# Editing a minibinder against a Vibrionaceae STAS domain

A glutamine stands out in this binding site, a polar side chain on a helical surface rich in leucines and other nonpolar residues. The target is a STAS domain-containing protein from Vibrionaceae.

Target sequence: MGFSLGEQLDITQVMDLKDRLQAELEQSDSLLIDGSEVSRVDAPGLQLLLTARNLCNNQSIGWKWEGASGELVGAAKTLGLIEPLGLVDFAE

The 90-residue starting binder: SNDANVREITFTVENVTEDEAIEALLEAYIEVYKLARELYPDASKDEIEFDGDVLKGFDETRPNVQTMSAYVRGELVVRGTLTLIPKPPQ

A model of the two together, with the target as the first chain:
């Protein structure tokens, strides 16, 4: 079962998401991310994901997307984060 | 006139690595958001919008400056500036 980003990848949820991500990364060798329900995205939300991606790379933790909504992919594309977040397969 | 009501907050975090800089940036985002909530306690979470820089790369040779803004009901209410001073080279 993947790690769900929920509907709001934004400042209103980023504290809770950070805590949930940190707990998940302490217990796993890989992270399977479900971003298919994301409908609201802002810079803090995307920064959190970029931070988590970098942490996974530094600690050899797998980073894989189960799904990504159009809103998530669009925001990532606008900010030049498609490749850094590993979203290339969803940007086609 | 409306800019005179904007709360400005600055942060400086010294002697940081890239990972520490990213953590400080997230904390600054949170502090700016909390201040906006404190100043406008009747605003719902859906009425608050947030804009800001994303730190894509950390320059270890100079201070990195990141800006962020919180809006309530479409009006800018808090502007934040974070200065991240890298750990000196060894």
């Amino acid at each position: 079962m993947g790690f769900s980003l929920g509907e709001q990848l934004d400042i209103t949820q980023v504290m809770d998401l950070k805590d949930r991500l940190q707990a998940e990364l302490e217990q796993s060798d890989s992270l399977l991310i479900d971003g298919s329900e994301v409908s609201r995205v802002d810079a803090p939300g995307l920064q959190l994901l970029l931070t988590a991606r970098n942490l996974c790379n530094n600690q050899s933790i797998g980073w894989k997307w189960e799904g990504a909504s159009g809103e998530l992919v669009g925001a990532a594309k606008t900010l030049g984060l498609i490749e850094p977040l590993g979203l290339v397969d969803f940007a086609e | 006139s409306n800019d005179a009501n904007v709360r400005e907050i600055t942060f400086t975090v010294e002697n940081v690595t890239e990972d520490e800089a990213i953590e400080a940036l997230l904390e600054a985002y949170i502090e700016v958001y909390k201040l906006a909530r404190e100043l406008y306690p009747d605003a719902s979470k859906d009425e608050i919008e947030f804009d800001g820089d994303v730190l894509k790369g950390f320059d270890e040779t100079r201070p990195n400056v990141q800006t962020m803004s919180a809006y309530v009901r479409g009006e800018l209410v808090v502007r934040g500036t974070l200065t991240l001073i890298p750990k000196p080279p060894q």

That glutamine is target Q47, which meets both the binder's first helix and the loop after its second strand. All structures and outcomes here are computed rather than measured, with each effect coming from a comparison of predicted interfaces. Every variant is made from the best binder so far, called the parent sequence, and judged against it.

## Variant 1: E23D and L25A

In the binder's first helix, E23 forms a salt bridge with target K18, and L25 rests against target Q47. There is reason to expect that shortening both makes binding neither stronger nor weaker.

D23 only grazes target T51, but A25 still reaches Q47 and binder E27 takes over the bridge to K18, which may offset the loss. The parent sequence stays unchanged.

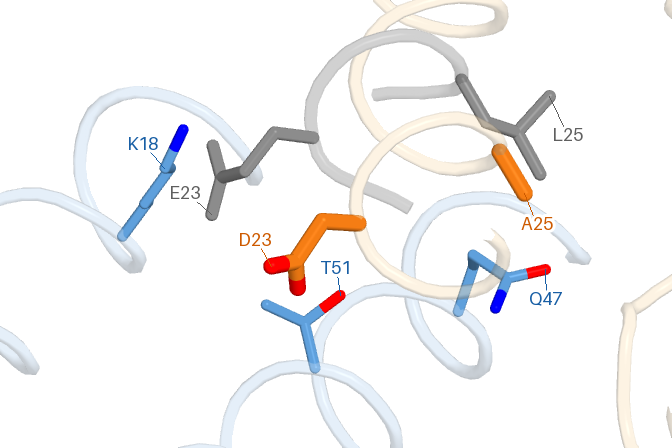
L25A and E23D near target K18, Q47 and T51, with old side chains gray, new ones orange and target residues blue. Each close-up shows one of several predicted models, with close polar atoms joined by dashes; the text counts only contacts that most of the models share.

## Variant 2: I30M and L55V

Binder I30, in the first helix, touches target M15, while loop residue L55 hydrogen-bonds to target Q47 through its backbone. Once these edits are made, the binder is predicted to grip more loosely than the parent sequence.

V55 keeps the backbone bond, and M30 reaches target I11 as well as M15, so the contacts do not explain the decline. Neither edit is kept.

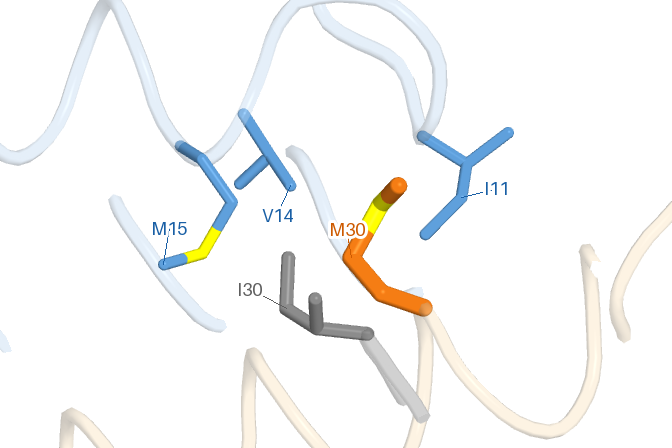
I30M with target I11, V14 and M15.

## Variant 3: I30F and F50K

Binder I30 lies against target M15, and F50, on the second strand, covers target I11 and P44. With both edits introduced, the design becomes a far weaker binder in the prediction, and the pair is dropped.

F30 shifts to I11, while K50 touches target I11 and D42 and sits near the positive charge of target R40. Trading an aromatic ring for a repelling charge is a plausible cause, though F30 may contribute.

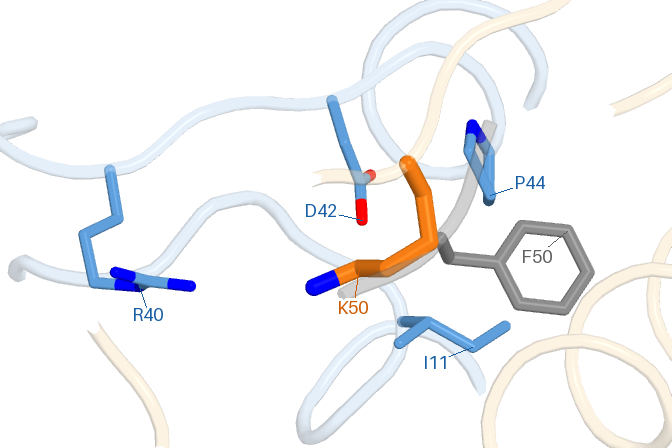
F50K with target I11, R40, D42 and P44.

## Variant 4: E14T and E49D

Binder E14, on the first strand, has no lasting target contact, and E49, on the second, just brushes target R40. These edits are expected to make binding stronger, and both enter the parent sequence.

D49 forms a salt bridge with R40, while T14 stays out of contact. The shorter acid may sit better beside the arginine, but the gain cannot be assigned to either edit or to that bridge.

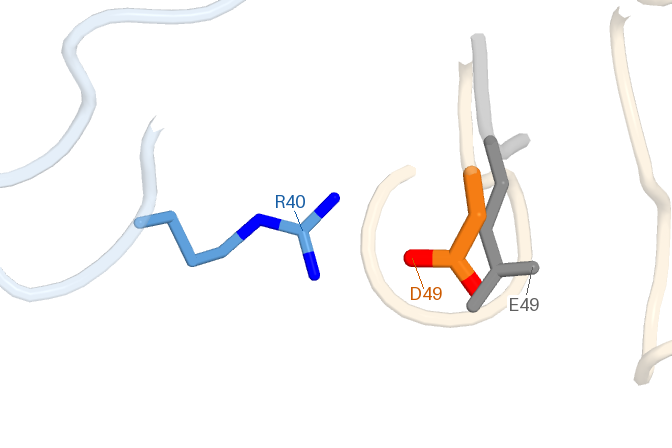
E49D beside target R40.

## Variant 5: K56G

Binder loop residue K56 hydrogen-bonds to the backbone of target L79 and leans on target L81. Once K56G is made, the modelled binder grips more tightly than the parent sequence, so the edit carries forward.

G56 only skims target L50 and L81. Elsewhere, binder D19 gains hydrogen bonds to target N54 and N58, while some other helix contacts lapse. Removing the long, charged side chain may let the binder settle differently.

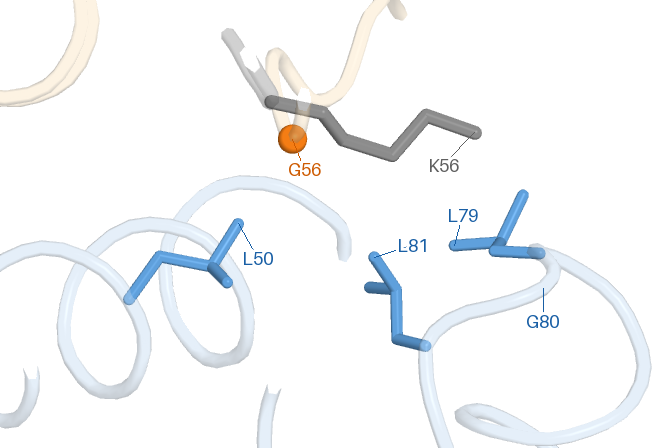
K56G with target L50, L79, G80 and L81.

## Variant 6: D3L and D19S

Binder D3 sits in a loop without stable target contacts, whereas D19, early in the first helix, hydrogen-bonds to target N54 and N58. With these edits, the design is predicted to become a much weaker binder, and neither is retained.

L3 and S19 both fail to engage the target, and binder E23 and Y29 lose hold of target T51 and A43, respectively. The helix may be seated less well, but the pairing leaves the responsible edit unclear.

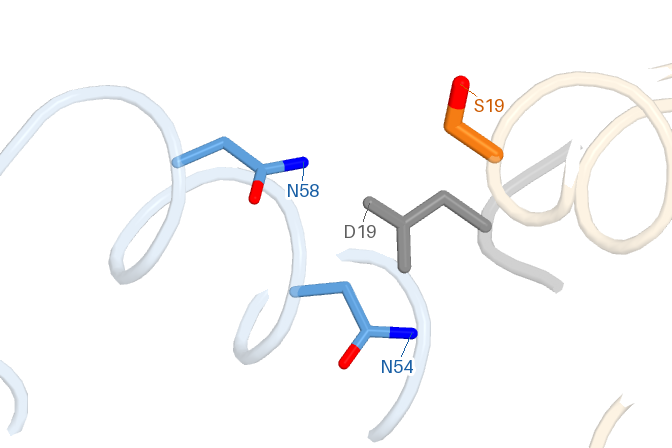
D19S with target N54 and N58.

## Variant 7: E23G and Y33H

Along the binder's first helix, E23 now touches target T51, and Y33 lies across target I11 and M15. There is reason to expect that these edits make binding far weaker, so the parent sequence stands.

G23 loses contact, H33 keeps only I11, and binder D19 loses its hydrogen bonds to the target. Glycine may destabilize the helix, and the smaller, more polar histidine may suit this nonpolar patch poorly.

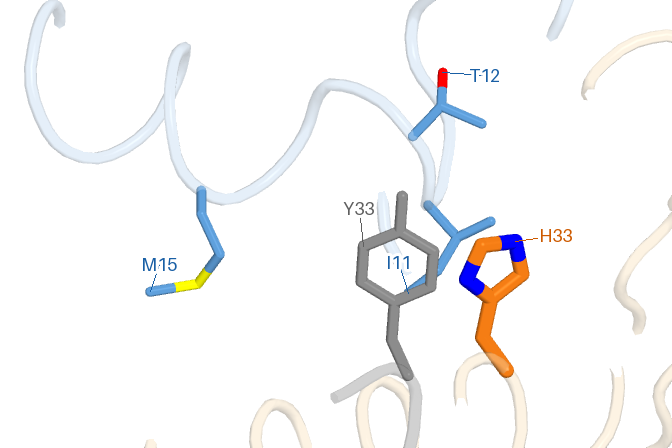
Y33H with target I11, T12 and M15.

## Variant 8: D19S and A36L

Binder D19 bonds to target N54 and N58, while A36, farther along the same helix, makes no regular contact. Once these edits are made, the binder is expected to hold the target more tightly, and both join the parent sequence.

S19 hardly reaches the asparagines, L36 stays off the target, and binder K34 replaces Y33 against target M15. Leucine might improve the binder's internal packing. Since D19S also appears in the much poorer variant 6, its partner edit seems to matter greatly, and the D19 hydrogen bonds look dispensable.

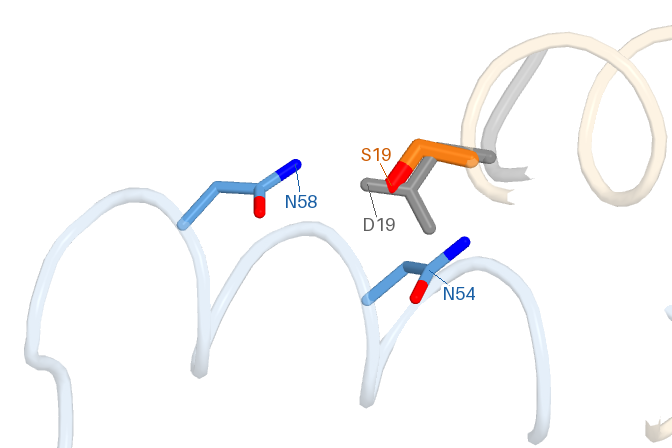
D19S beside target N54 and N58.

## Variant 9: V54I

Binder loop residue V54 nestles among target A43, L46, Q47 and L81. With V54I introduced, the design is computed to be neither a tighter nor a weaker binder.

I54 keeps A43, L46 and L81 but gives up Q47. The pocket apparently tolerates a slightly larger beta-branched side chain without rewarding it, and valine stays.

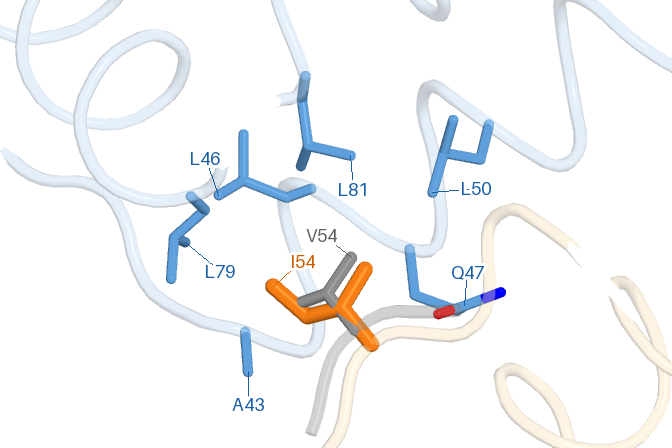
V54I among target A43, L46, Q47, L50, L79 and L81.

## Variant 10: E18L and D49Q

Binder E18, in the first helix, grazes target N54, and D49 pairs with target R40. These edits are expected to leave binding about where it is, and they are not adopted.

Neither L18 nor Q49 holds a target contact. Unless L18 somehow compensates, the salt bridge contributes little, which cautions against crediting it for variant 4.

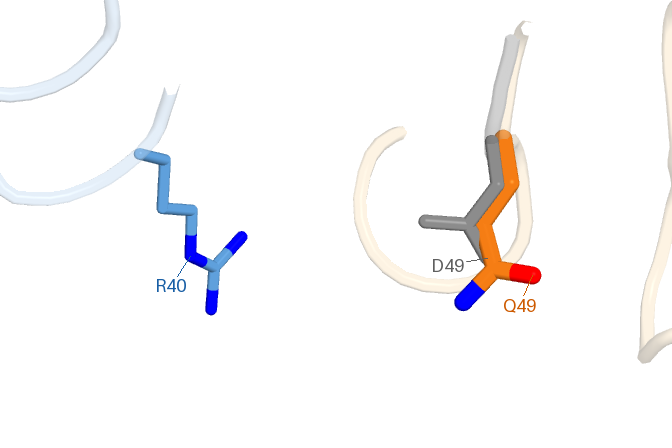
D49Q beside target R40.

## Variant 11: Y33V and V54F

Binder Y33 touches target I11, and V54 occupies the pocket formed by target A43, L46, Q47 and L81. Once both edits are made, the predicted grip is far looser than that of the parent sequence, which is retained.

V33 touches target I11 and M15. F54 gains target L50 but loses A43, as does binder Y29. The phenyl ring may be too bulky for the pocket, although losing the tyrosine could matter as much.

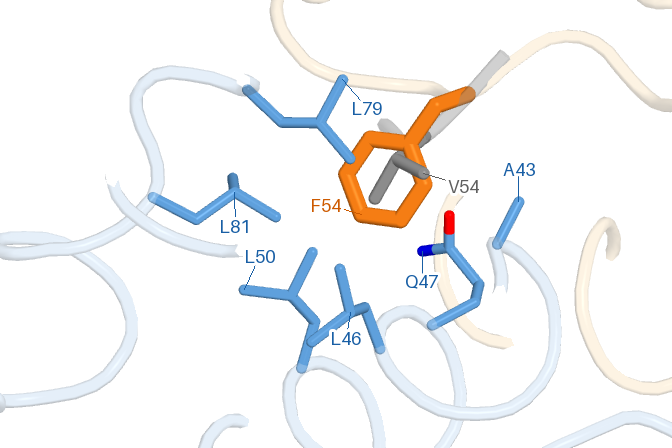
V54F among target A43, L46, Q47, L50, L79 and L81.

## Variant 12: I30K

Binder I30 now sits against target V14 and M15. Once I30K is introduced, the design becomes a far weaker binder in the model, and isoleucine stays.

K30 keeps only M15. Farther along the helix, binder I22 loses its backbone hydrogen bond to target Q47 and its contact with target L50, and binder E23 leaves target T51. A charge on this hydrophobic patch probably disturbs how the whole helix sits.

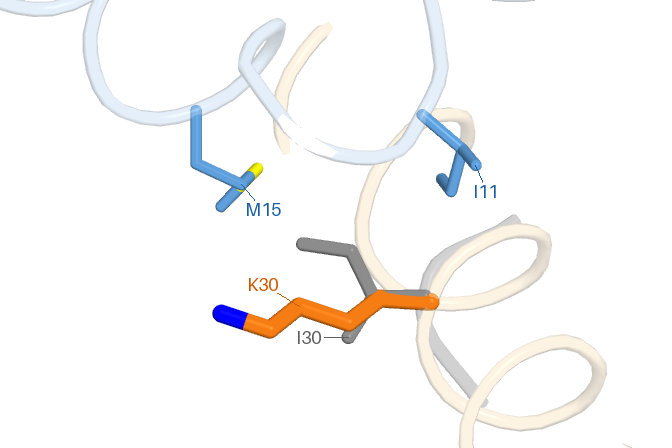
I30K with target I11 and M15, the old binder overlaid on the new pose.

## Variant 13: E18R and G56V

Binder E18 lightly touches target N54, and G56 skims target L50 and L81. There is reason to expect that these edits neither strengthen nor weaken binding, so the parent sequence is unchanged.

R18 finds no steady partner, V56 rests on L81, and binder S19 gains hydrogen bonding to N54. The tolerance of valine suggests that variant 5 owes more to removing lysine than to any special property of glycine.

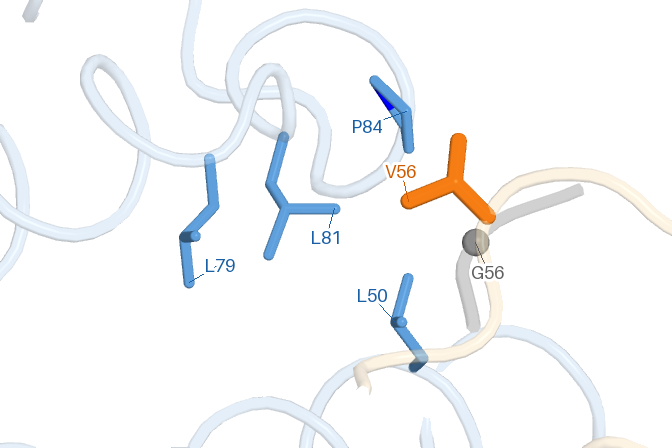
G56V with target L50, L79, L81 and P84.

## Variant 14: Y29W and G56F

Binder Y29, midway along the first helix, covers target A43 and P44, while G56 is scarcely in contact with target L50 and L81. With both enlarged, the binder is predicted to grip much more loosely, and both edits are discarded.

W29 keeps the tyrosine's partners, and F56 spreads over target L50, L81 and P84. The bridge to target R40 passes from binder D49 to D46. Added contact does not help here, perhaps because one or both rings force a poorer overall fit.

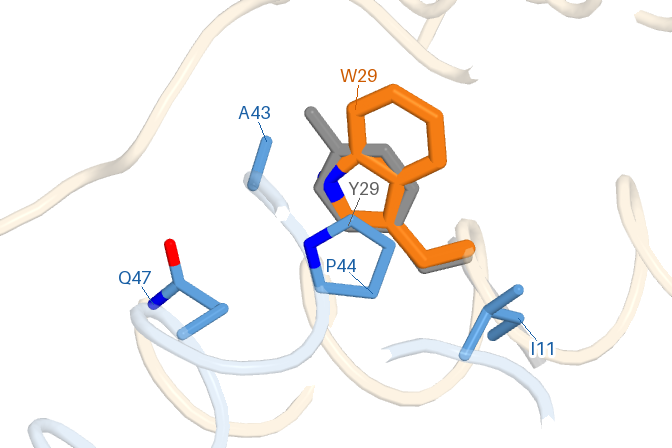
Y29W with target I11, A43, P44 and Q47.

## Variant 15: Y29A and G52F

Binder Y29 rests on target A43 and P44, and G52, on the second strand, just reaches A43. Once these edits are introduced, the design is expected to become a weaker binder, so neither carries forward.

A29 retains only P44, while F52 covers target A43, P44 and Q47. Binder V54 loses target A43, L46 and Q47, suggesting that the relocated ring gains its place at the valine's expense.

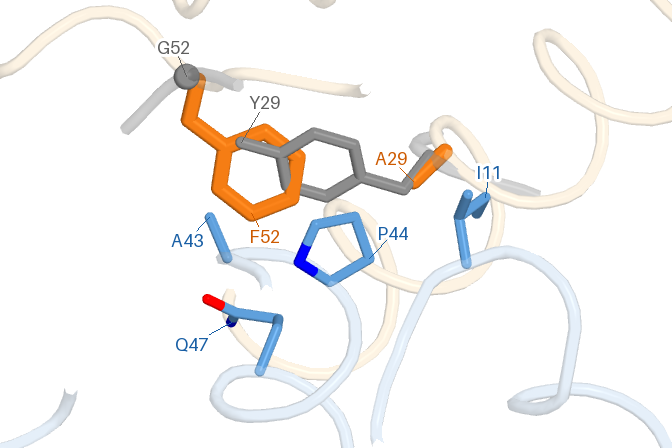
Y29A and G52F with target I11, A43, P44 and Q47.

## Variant 16: E18Y and V54M

Binder E18 brushes target N54, and V54 contacts target A43, L46, Q47 and L81. These edits are predicted to make binding weaker, and the parent sequence stands.

Y18 only grazes target T51 and N54. M54 keeps the pocket contacts and adds target L50, but binder I22 loses both L50 and its backbone bond to Q47. The longer methionine may crowd the helix, though its effect is not isolated.

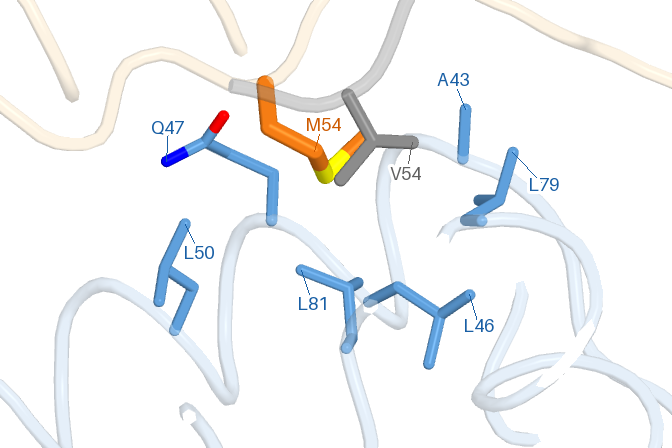
V54M among target A43, L46, Q47, L50, L79 and L81.

## The final design and what the target wants

The best design is variant 8, carrying E14T, D19S, A36L, E49D and K56G. It is predicted to bind far better than the start, and its interface is modelled with confidence.

Final sequence: SNDANVREITFTVTNVTESEAIEALLEAYIEVYKLLRELYPDASKDEIDFDGDVLGGFDETRPNVQTMSAYVRGELVVRGTLTLIPKPPQ

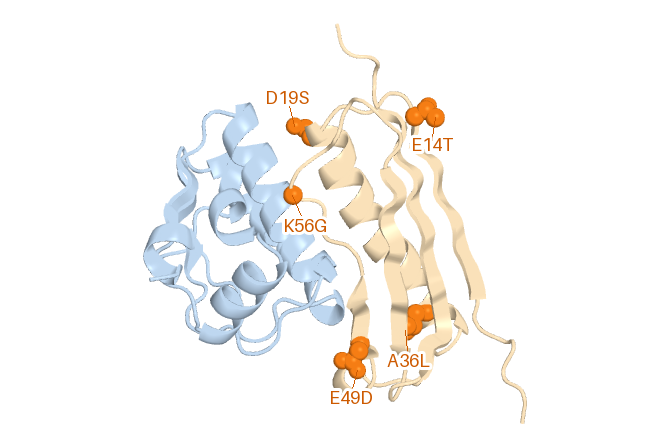
The final complex, with the target pale blue, the binder pale orange and side chains that differ from the start as orange spheres.

The predictions favor a largely nonpolar face on the binder's first helix. Binder I22, L25 and L26 cover the area around target Q47 and T51, Y29 covers target A43 and P44, I30 meets target V14 and M15, and Y33 meets target I11. Isoleucine at 30 and tyrosines at 29 and 33 are never bettered, though most alternatives come paired with other edits.

Beside the helix, they favor aromatic binder F50 over target I11 and P44, a compact valine or isoleucine at 54, and a backbone at 55 that, like that of I22, hydrogen-bonds to target Q47. Binder position 56 does best small and uncharged. Acidic binder E27 and D49 pair with target K18 and R40, respectively, although the latter bridge appears optional.

The clearest thing to avoid is lysine at binder position 30. Paired edits also argue against lysine at 50, glycine at 23, long or bulky side chains at 54, and new rings at 52 or 56. In these predictions, keeping the helix and loop seated together appears to matter more than adding contacts.